Substitutions in a nanobody against adenosylmethionine decarboxylase

The target was adenosylmethionine decarboxylase from Sphingomonadaceae.

Target sequence: MVHLPGTSVHLIADLDGCCRLDDAVHVEQVLRMAASAAKAHVVGVHLHHFGEAMGLTAVAMLAESHISIHTWPETGVAAVDLFVCGNNADATAGLAVIASMLGGRIARQHSLQRLGTDKPCHLP

Starting nanobody, numbered sequentially rather than by an antibody scheme: QLQLVESGGGLVQAGGSMRLSCAASGSLSFYLDGWHRQAPGKQRELVAAIIDDGTYYDDSVKGRFTISRDNTKNTVYLQMNSLKVEDTAVYYCARLDLDNPGLAYWGQGTQVTVSS

Predicted starting complex, target first:
Amino acid sequence: MVHLPGTSVHLIADLDGCCRLDDAVHVEQVLRMAASAAKAHVVGVHLHHFGEAMGLTAVAMLAESHISIHTWPETGVAAVDLFVCGNNADATAGLAVIASMLGGRIARQHSLQRLGTDKPCHLP
Amino acid sequence: QLQLVESGGGLVQAGGSMRLSCAASGSLSFYLDGWHRQAPGKQRELVAAIIDDGTYYDDSVKGRFTISRDNTKNTVYLQMNSLKVEDTAVYYCARLDLDNPGLAYWGQGTQVTVSS
């Protein structure tokens, strides 16, 4: 899917008070539901579990975008990144699902509108 | 106070169909509905979920189960086709309050038993 500059939203957030941050099956479900809430299509999910008490890193690959999470089960915090594309995309809805399904609070968030990357290469 | 009431469970033969209903009394402005199930000795697992027109299905039920919502009746449904003995469980509906993360409302559960 090709999109115009300025139709992409990059929402980053820190969550605290989260539960089940070491549950790989649950975290994958959270990302898939967040993508649905953001009106984005998941093409795949990749998850790496660092072992007991170390948390996990997961990426839901979307058509031309992504949702990612890094978790720290020992402190109940997670770092979340929603990069969603398209005029109907709703990154805020996706973030609300992640927070709700993990039982956490949105401690801080920041949203950026993203421009395209079609500038010419300036290497010779 | 939001209350959820499941209905439609019971005994069914393998290969059969059954429709579960979950009627909500009360309203939320932004929420996610889900059907969960818990078989004896197992943990409760999410089976299907719906928000607006987005849906999620666990791999074990994909293609056999359909979640849907009737907003005029404030009711969410789970249509279960091609039922298997391993689908035997207590089924719970849940509504997650997306304006108040961490707050969820659960029904009392309805038993589904699939006989061979």

Nothing was measured in a lab, so every structure and outcome here is a computed prediction.

1. The first round made Leu98Thr in CDR3, and predicted affinity was lower than for the starting design. The leucine had rested against Ala96 and Val97, a nonpolar stretch of a target helix. With threonine, the binder could not be placed on the target with confidence. A shorter, more polar side chain probably covered that stretch less well.

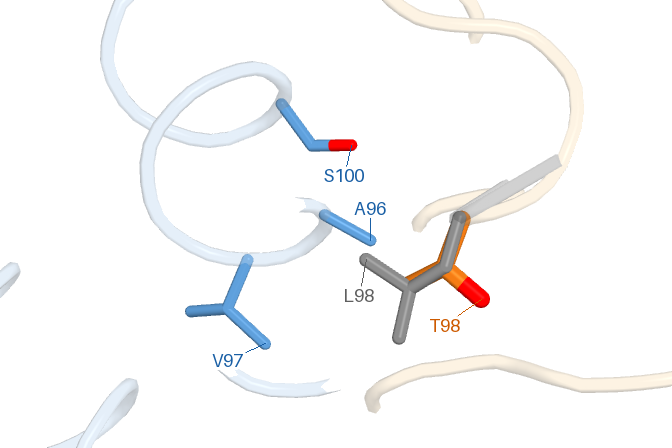
Leu98Thr laid onto the earlier pose near target Ala96, Val97 and Ser100, with the old side chain gray, the new one orange and the target residues blue. Here and below, any dashes link polar atoms that lie close in one sampled model; the text follows the consensus of the predictions, so the two can differ.

2. Tyr56Lys, in CDR2, was predicted to destabilize the complex. The tyrosine had lain against target Gln29 and Met33, while the lysine variant had no reliable binding geometry. Lysine replaced a broad ring with a flexible, positively charged chain, which may have been a poor match so near target Arg32.

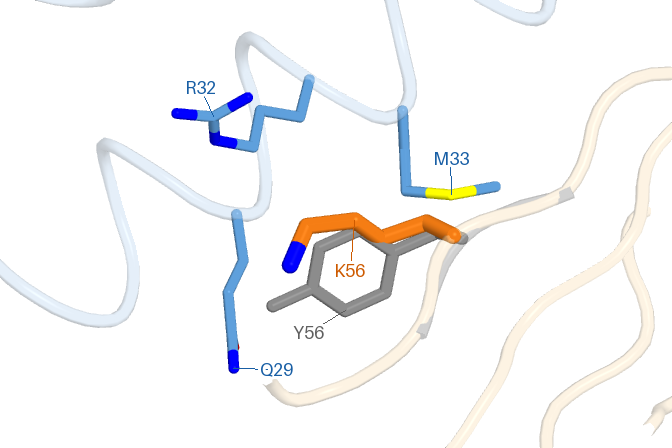
Tyr56Lys laid onto the earlier pose, with target Gln29, Arg32 and Met33.

3. With Phe30Met in CDR1, predicted affinity decreased. The phenylalanine had been in contact with target Ala93, and the variant's placement was too uncertain to assign contacts to the methionine. Both side chains are hydrophobic, so the flat, rigid shape of the ring may have mattered beyond its nonpolar character.

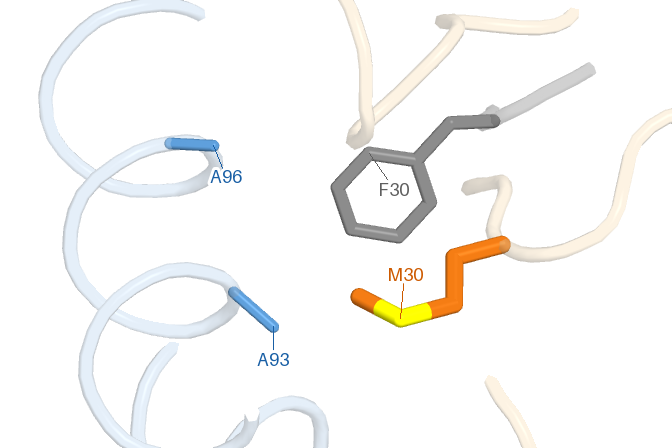
Phe30Met beside target Ala93 and Ala96.

4. Ala49Trp, in CDR2, lowered predicted affinity, leaving the starting design as the running best. The alanine had only grazed target Met33, and no dependable arrangement of the complex emerged with tryptophan. A light contact need not mean there is room to fill, and the bulky indole plausibly crowded either the target or the binder's own neighboring residues.

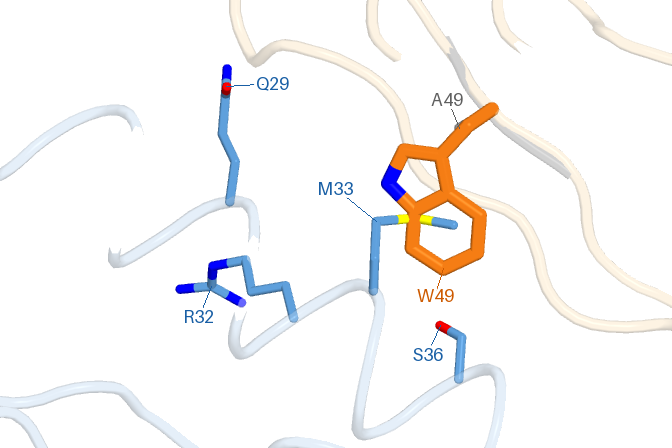
Ala49Trp laid onto the earlier pose, with target Gln29, Arg32, Met33 and Ser36.

5. Gly54Met, in CDR2, gave a much higher predicted affinity. Glycine had made only glancing contact with target Ser36, whereas methionine lay across Arg32, Met33 and Ser36. Its long, flexible side chain probably buried helix surface that glycine had left open. Elsewhere, binder Leu96 gained contact with target Ala96, and binder Leu32 eased away from target Val97. This variant became the running best, and Met54 was carried forward.

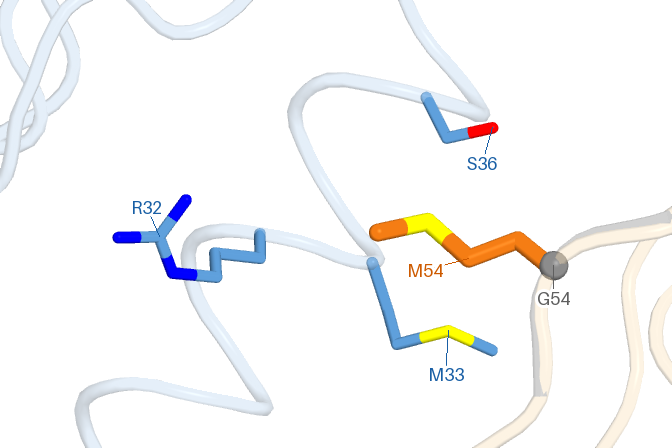
Gly54Met with target Arg32, Met33 and Ser36, the old binder laid onto the new pose.

6. Tyr56Asn left predicted affinity about the same and was not kept. In the running best, the tyrosine hydrogen-bonded to target Arg20 and His26 and sat against His26, Gln29, Met33 and Met101. Asparagine retained the His26 bond and the contacts with Gln29 and Met101. Binder Thr55 added a backbone hydrogen bond to target Gln29 and binder Phe30 reached target Lys39, although binder Asp59 came near the similarly charged target Asp23. The gains and losses apparently balanced, suggesting that the ring was dispensable.

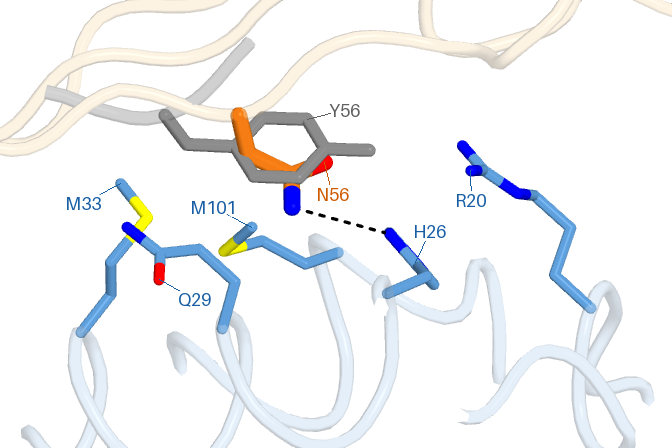
Tyr56Asn among target Arg20, His26, Gln29, Met33 and Met101.

7. Tyr56Gln decreased predicted affinity. Glutamine lay against target Arg32 and Met33 without the tyrosine's hydrogen bonds, and the binder shifted. Its Phe30 moved from target Ala37 to Ala93 and its Leu32 met target Met33 and Val97, while its Leu46 lost target Met101 and its Met54 lost target Met33. Glutamine is just one methylene longer than asparagine, so the reach of the polar group toward target His26 seemed to matter.

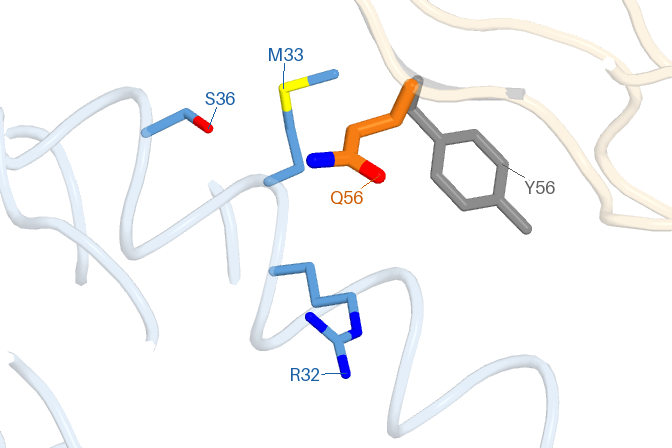
Tyr56Gln with target Arg32, Met33 and Ser36, the old binder laid onto the new pose.

8. Phe30Asn and Met54Leu together were predicted to destabilize the complex. Position 30 traded nonpolar contact with target Ala37 for a hydrogen bond to target Asp90, and the leucine kept target Met33 and Ser36 but lost Arg32. New contacts elsewhere, including a salt bridge from binder Asp52 to target Lys39, did not make up the difference. Reduced nonpolar coverage was a plausible cause, but this round could not assign it to either substitution.

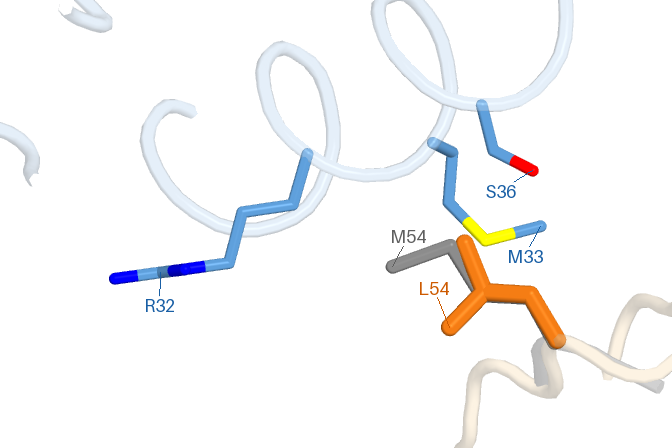
Met54Leu beside target Arg32, Met33 and Ser36.

9. Ala49Ile and Ile50Val, neighbors in CDR2, made no appreciable difference to predicted affinity. Both original residues had brushed target Met33. In a shifted pose, Ile49 met target Val97 and Ser100, while Val50 had no consistent partner. Binder Leu32 gained target Ala96 and Val97, but binder Ile51 lost Met33 and Ala37, and binder Phe30 moved from Ala37 to Ala89. The binder seemed to exchange one nonpolar patch for another, and the running best stayed unchanged.

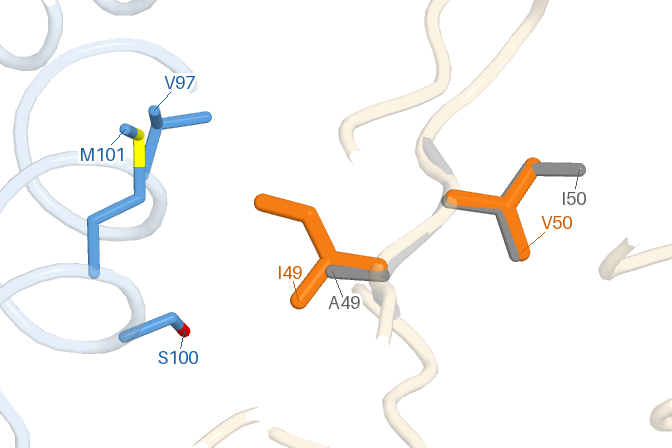
Ala49Ile and Ile50Val with target Val97, Ser100 and Met101, the old binder laid onto the new pose.

10. After Leu32Ser in CDR1, predicted affinity was far lower. The leucine had made only light contact with target Met33, Val97, Ser100 and Met101, yet the serine variant could not be positioned reliably. Those contacts alone did not explain so large a loss. The leucine may have filled a nonpolar space between the target helices or supported the binder's own loops, neither of which a small polar residue would do well.

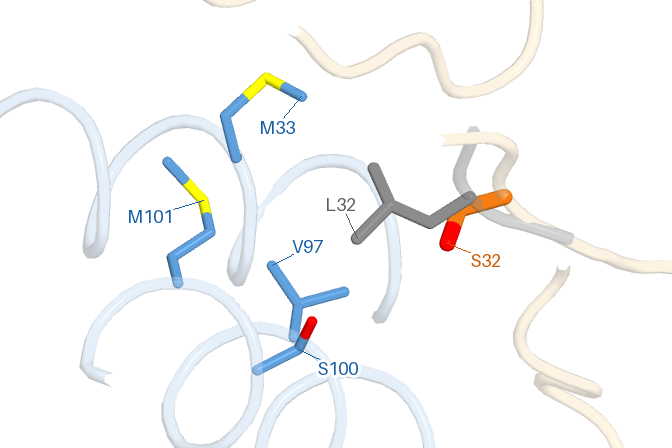
Leu32Ser near target Met33, Val97, Ser100 and Met101.

11. Met54Tyr was predicted to destabilize the complex severely. Where methionine had spanned target Arg32, Met33 and Ser36, tyrosine held only Ser36. Binder Phe30 gained target Lys39, but binder Asp99 approached target Asp90, bringing negative charges together. Size alone was evidently not enough at position 54, and a rigid ring probably could not follow the helix surface as methionine had.

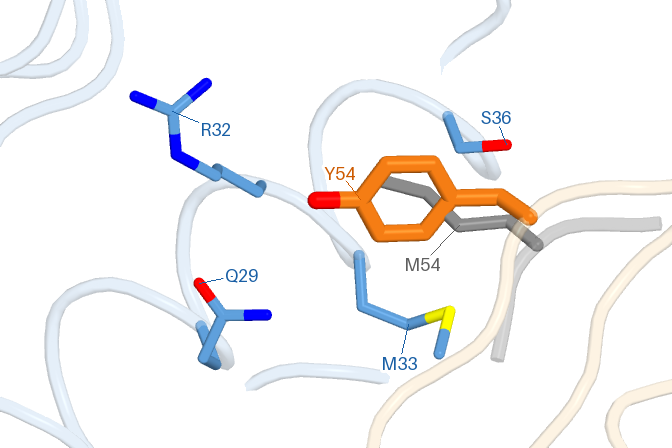
Met54Tyr beside target Gln29, Arg32, Met33 and Ser36.

12. With Tyr56Val, predicted affinity was lower. Valine kept nonpolar contact with target Met33 and Met101, but its side chain could not replace the hydrogen bonds to Arg20 and His26. The binder slid toward target Ala89, Ala96 and Ser100, and its Ile51 came away from target Met33 and Ala37. As with glutamine, losing the link to His26 coincided with a shift, suggesting that this bond helped hold the binder in register.

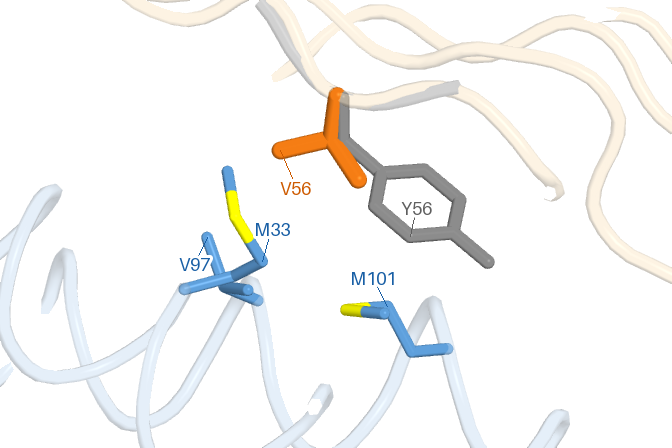
Tyr56Val with target Met33, Val97 and Met101, the old binder laid onto the new pose.

13. The CDR3 pair Leu96Val and Leu98Ile decreased predicted affinity. Binder position 96 moved from target Ala96 to Ser100, and Ile98 settled on target Ala93, where leucine had skimmed Ala37, Ala93 and Val97. Binder Asp52 gained a salt bridge to target Lys39, while binder Asp99 drew close to the like charge of target Asp90. Both new residues branch next to the backbone, which may have suited the loop less well, though their separate effects were unresolved.

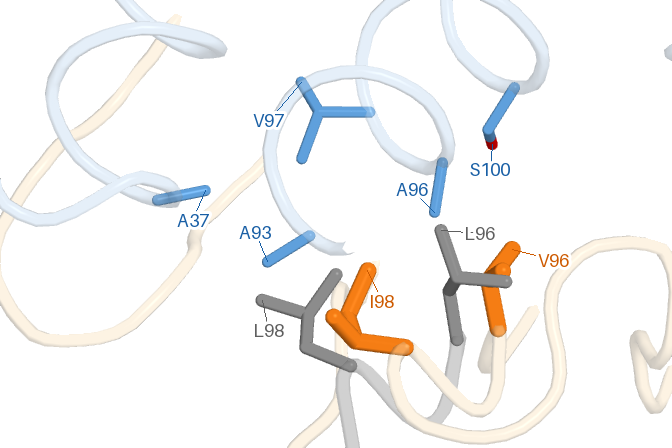
Leu96Val and Leu98Ile with target Ala37, Ala93, Ala96, Val97 and Ser100.

14. When Tyr56Asp was combined with Pro101Gly in CDR3, predicted affinity increased. Aspartate kept the hydrogen bond to target His26 and the contacts with target Gln29 and Met101, giving up Arg20 and Met33. The proline had rested on target Thr92 and Ala96, which glycine only brushed, along with Ala93. Binder Phe30, Leu32 and Ile51 gained target Lys39, Val97 and Ser36, respectively. A negative charge may have suited the area around His26 and Arg20, and glycine may have let CDR3 relax, but neither was tested alone. Both were carried forward in the new running best.

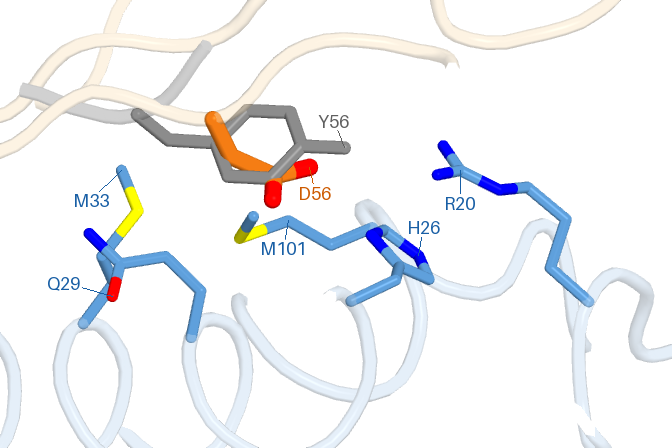
Tyr56Asp among target Arg20, His26, Gln29, Met33 and Met101.

15. Ile51Val with Met54Leu, both in CDR2, left predicted affinity essentially level, and neither was kept. Both positions still touched target Met33, but valine gave up Ser36 and Ala37, and leucine gave up Arg32. Binder Asp52 gained a hydrogen bond to target Ser36, which perhaps compensated, and binder Leu98 took over target Val97 from binder Leu96. Modest aliphatic changes appeared tolerable here, at least in combination.

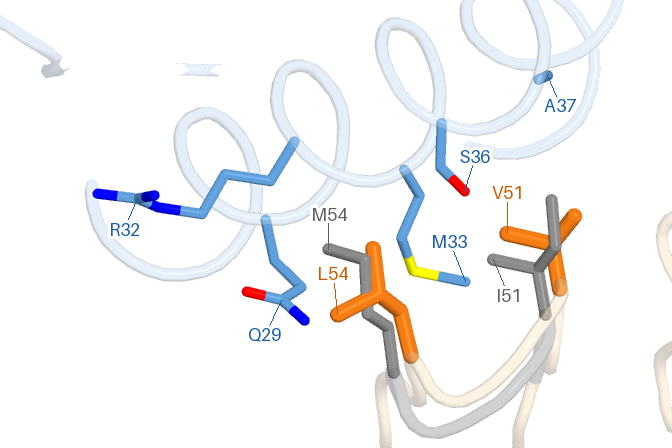
Ile51Val and Met54Leu with target Gln29, Arg32, Met33, Ser36 and Ala37.

16. Ile51Thr with Leu98Tyr sharply decreased predicted affinity. Threonine kept target Met33 but lost Ser36 and Ala37. Leu98 had touched target Ala37 and Ala93, whereas tyrosine hydrogen-bonded to the Ala37 backbone and lay against Lys39 and Ala93. Binder Tyr31 joined the interface, but binder Phe30 lost target Ala37 and Lys39, and binder Asp99 lost its salt bridge to Lys39. The new ring may have displaced those partners, and threonine put a hydroxyl by a nonpolar surface, so either substitution could have contributed.

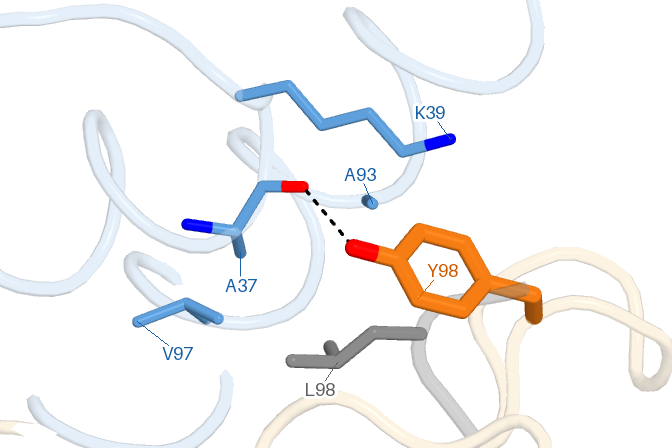
Leu98Tyr near target Ala37, Lys39, Ala93 and Val97.

17. Asp99Tyr and Gly102Asp, both in CDR3, were predicted to destabilize the complex. Asp99 had formed a salt bridge with target Lys39, and Gly102 had lightly touched target Ala93 and Ala96. Neither replacement made a lasting contact. Binder Leu98 gained target Val97, but the contacts that binder Phe30, Leu32 and Ile51 had picked up in round 14 disappeared. Losing the charge pair was a likely factor, though a stiffer, charged residue at 102 could also have been responsible.

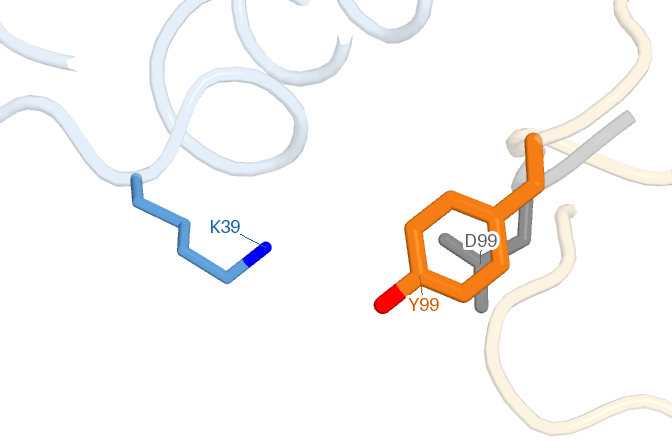
Asp99Tyr with target Lys39, the old binder laid onto the new pose.

The best design overall came from round 14 and carried Gly54Met, Tyr56Asp and Pro101Gly. Its predicted affinity was far higher than the starting design's, and its interface was modelled with confidence.

Final sequence: QLQLVESGGGLVQAGGSMRLSCAASGSLSFYLDGWHRQAPGKQRELVAAIIDDMTDYDDSVKGRFTISRDNTKNTVYLQMNSLKVEDTAVYYCARLDLDNGGLAYWGQGTQVTVSS

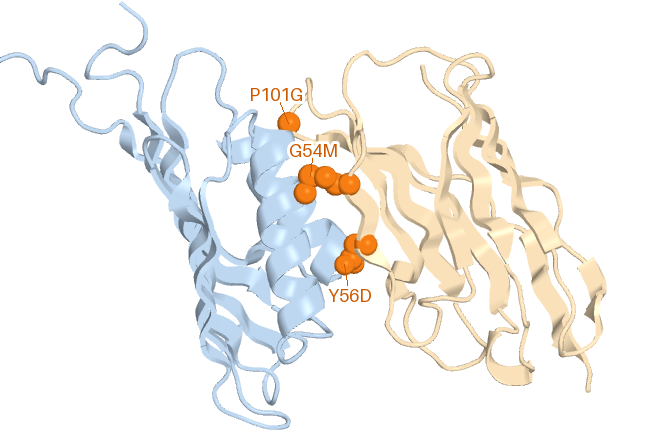
The whole final complex, with the target pale blue, the binder pale orange and the side chains that differ from the start as orange spheres.

Taken together, the predictions favored a binder that covered the target's nonpolar helical surface, formed by Met33, Ala37, Ala93, Ala96, Val97 and Met101. On the binder, that meant an aromatic ring at 30, leucines at 32, 46, 96 and 98, and an aliphatic residue at 51. The clearest single gain came from a flexible hydrophobic side chain at 54, lying along target Arg32 and Met33.

Around that core, the predictions favored a residue at binder position 56 that could hydrogen-bond to target His26. Tyrosine and asparagine did about equally well, and aspartate did best when accompanied by Gly101. In the final design, backbone hydrogen bonds linked binder Thr55 and Tyr57 to target Gln29 and Arg20, and salt bridges linked binder Asp58 and Asp99 to target Arg20 and Lys39, although binder Asp59 remained near the like-charged target Asp23.

The changes to avoid, by these predictions, were small polar residues at binder positions 32 and 98, bulky rings at 49 and 54, loss of the ring at 30, and lysine, glutamine or valine at 56. Paired changes that broke the Asp99 salt bridge, or that gained a hydrogen bond while giving up the nonpolar contacts of Phe30, were also disfavored.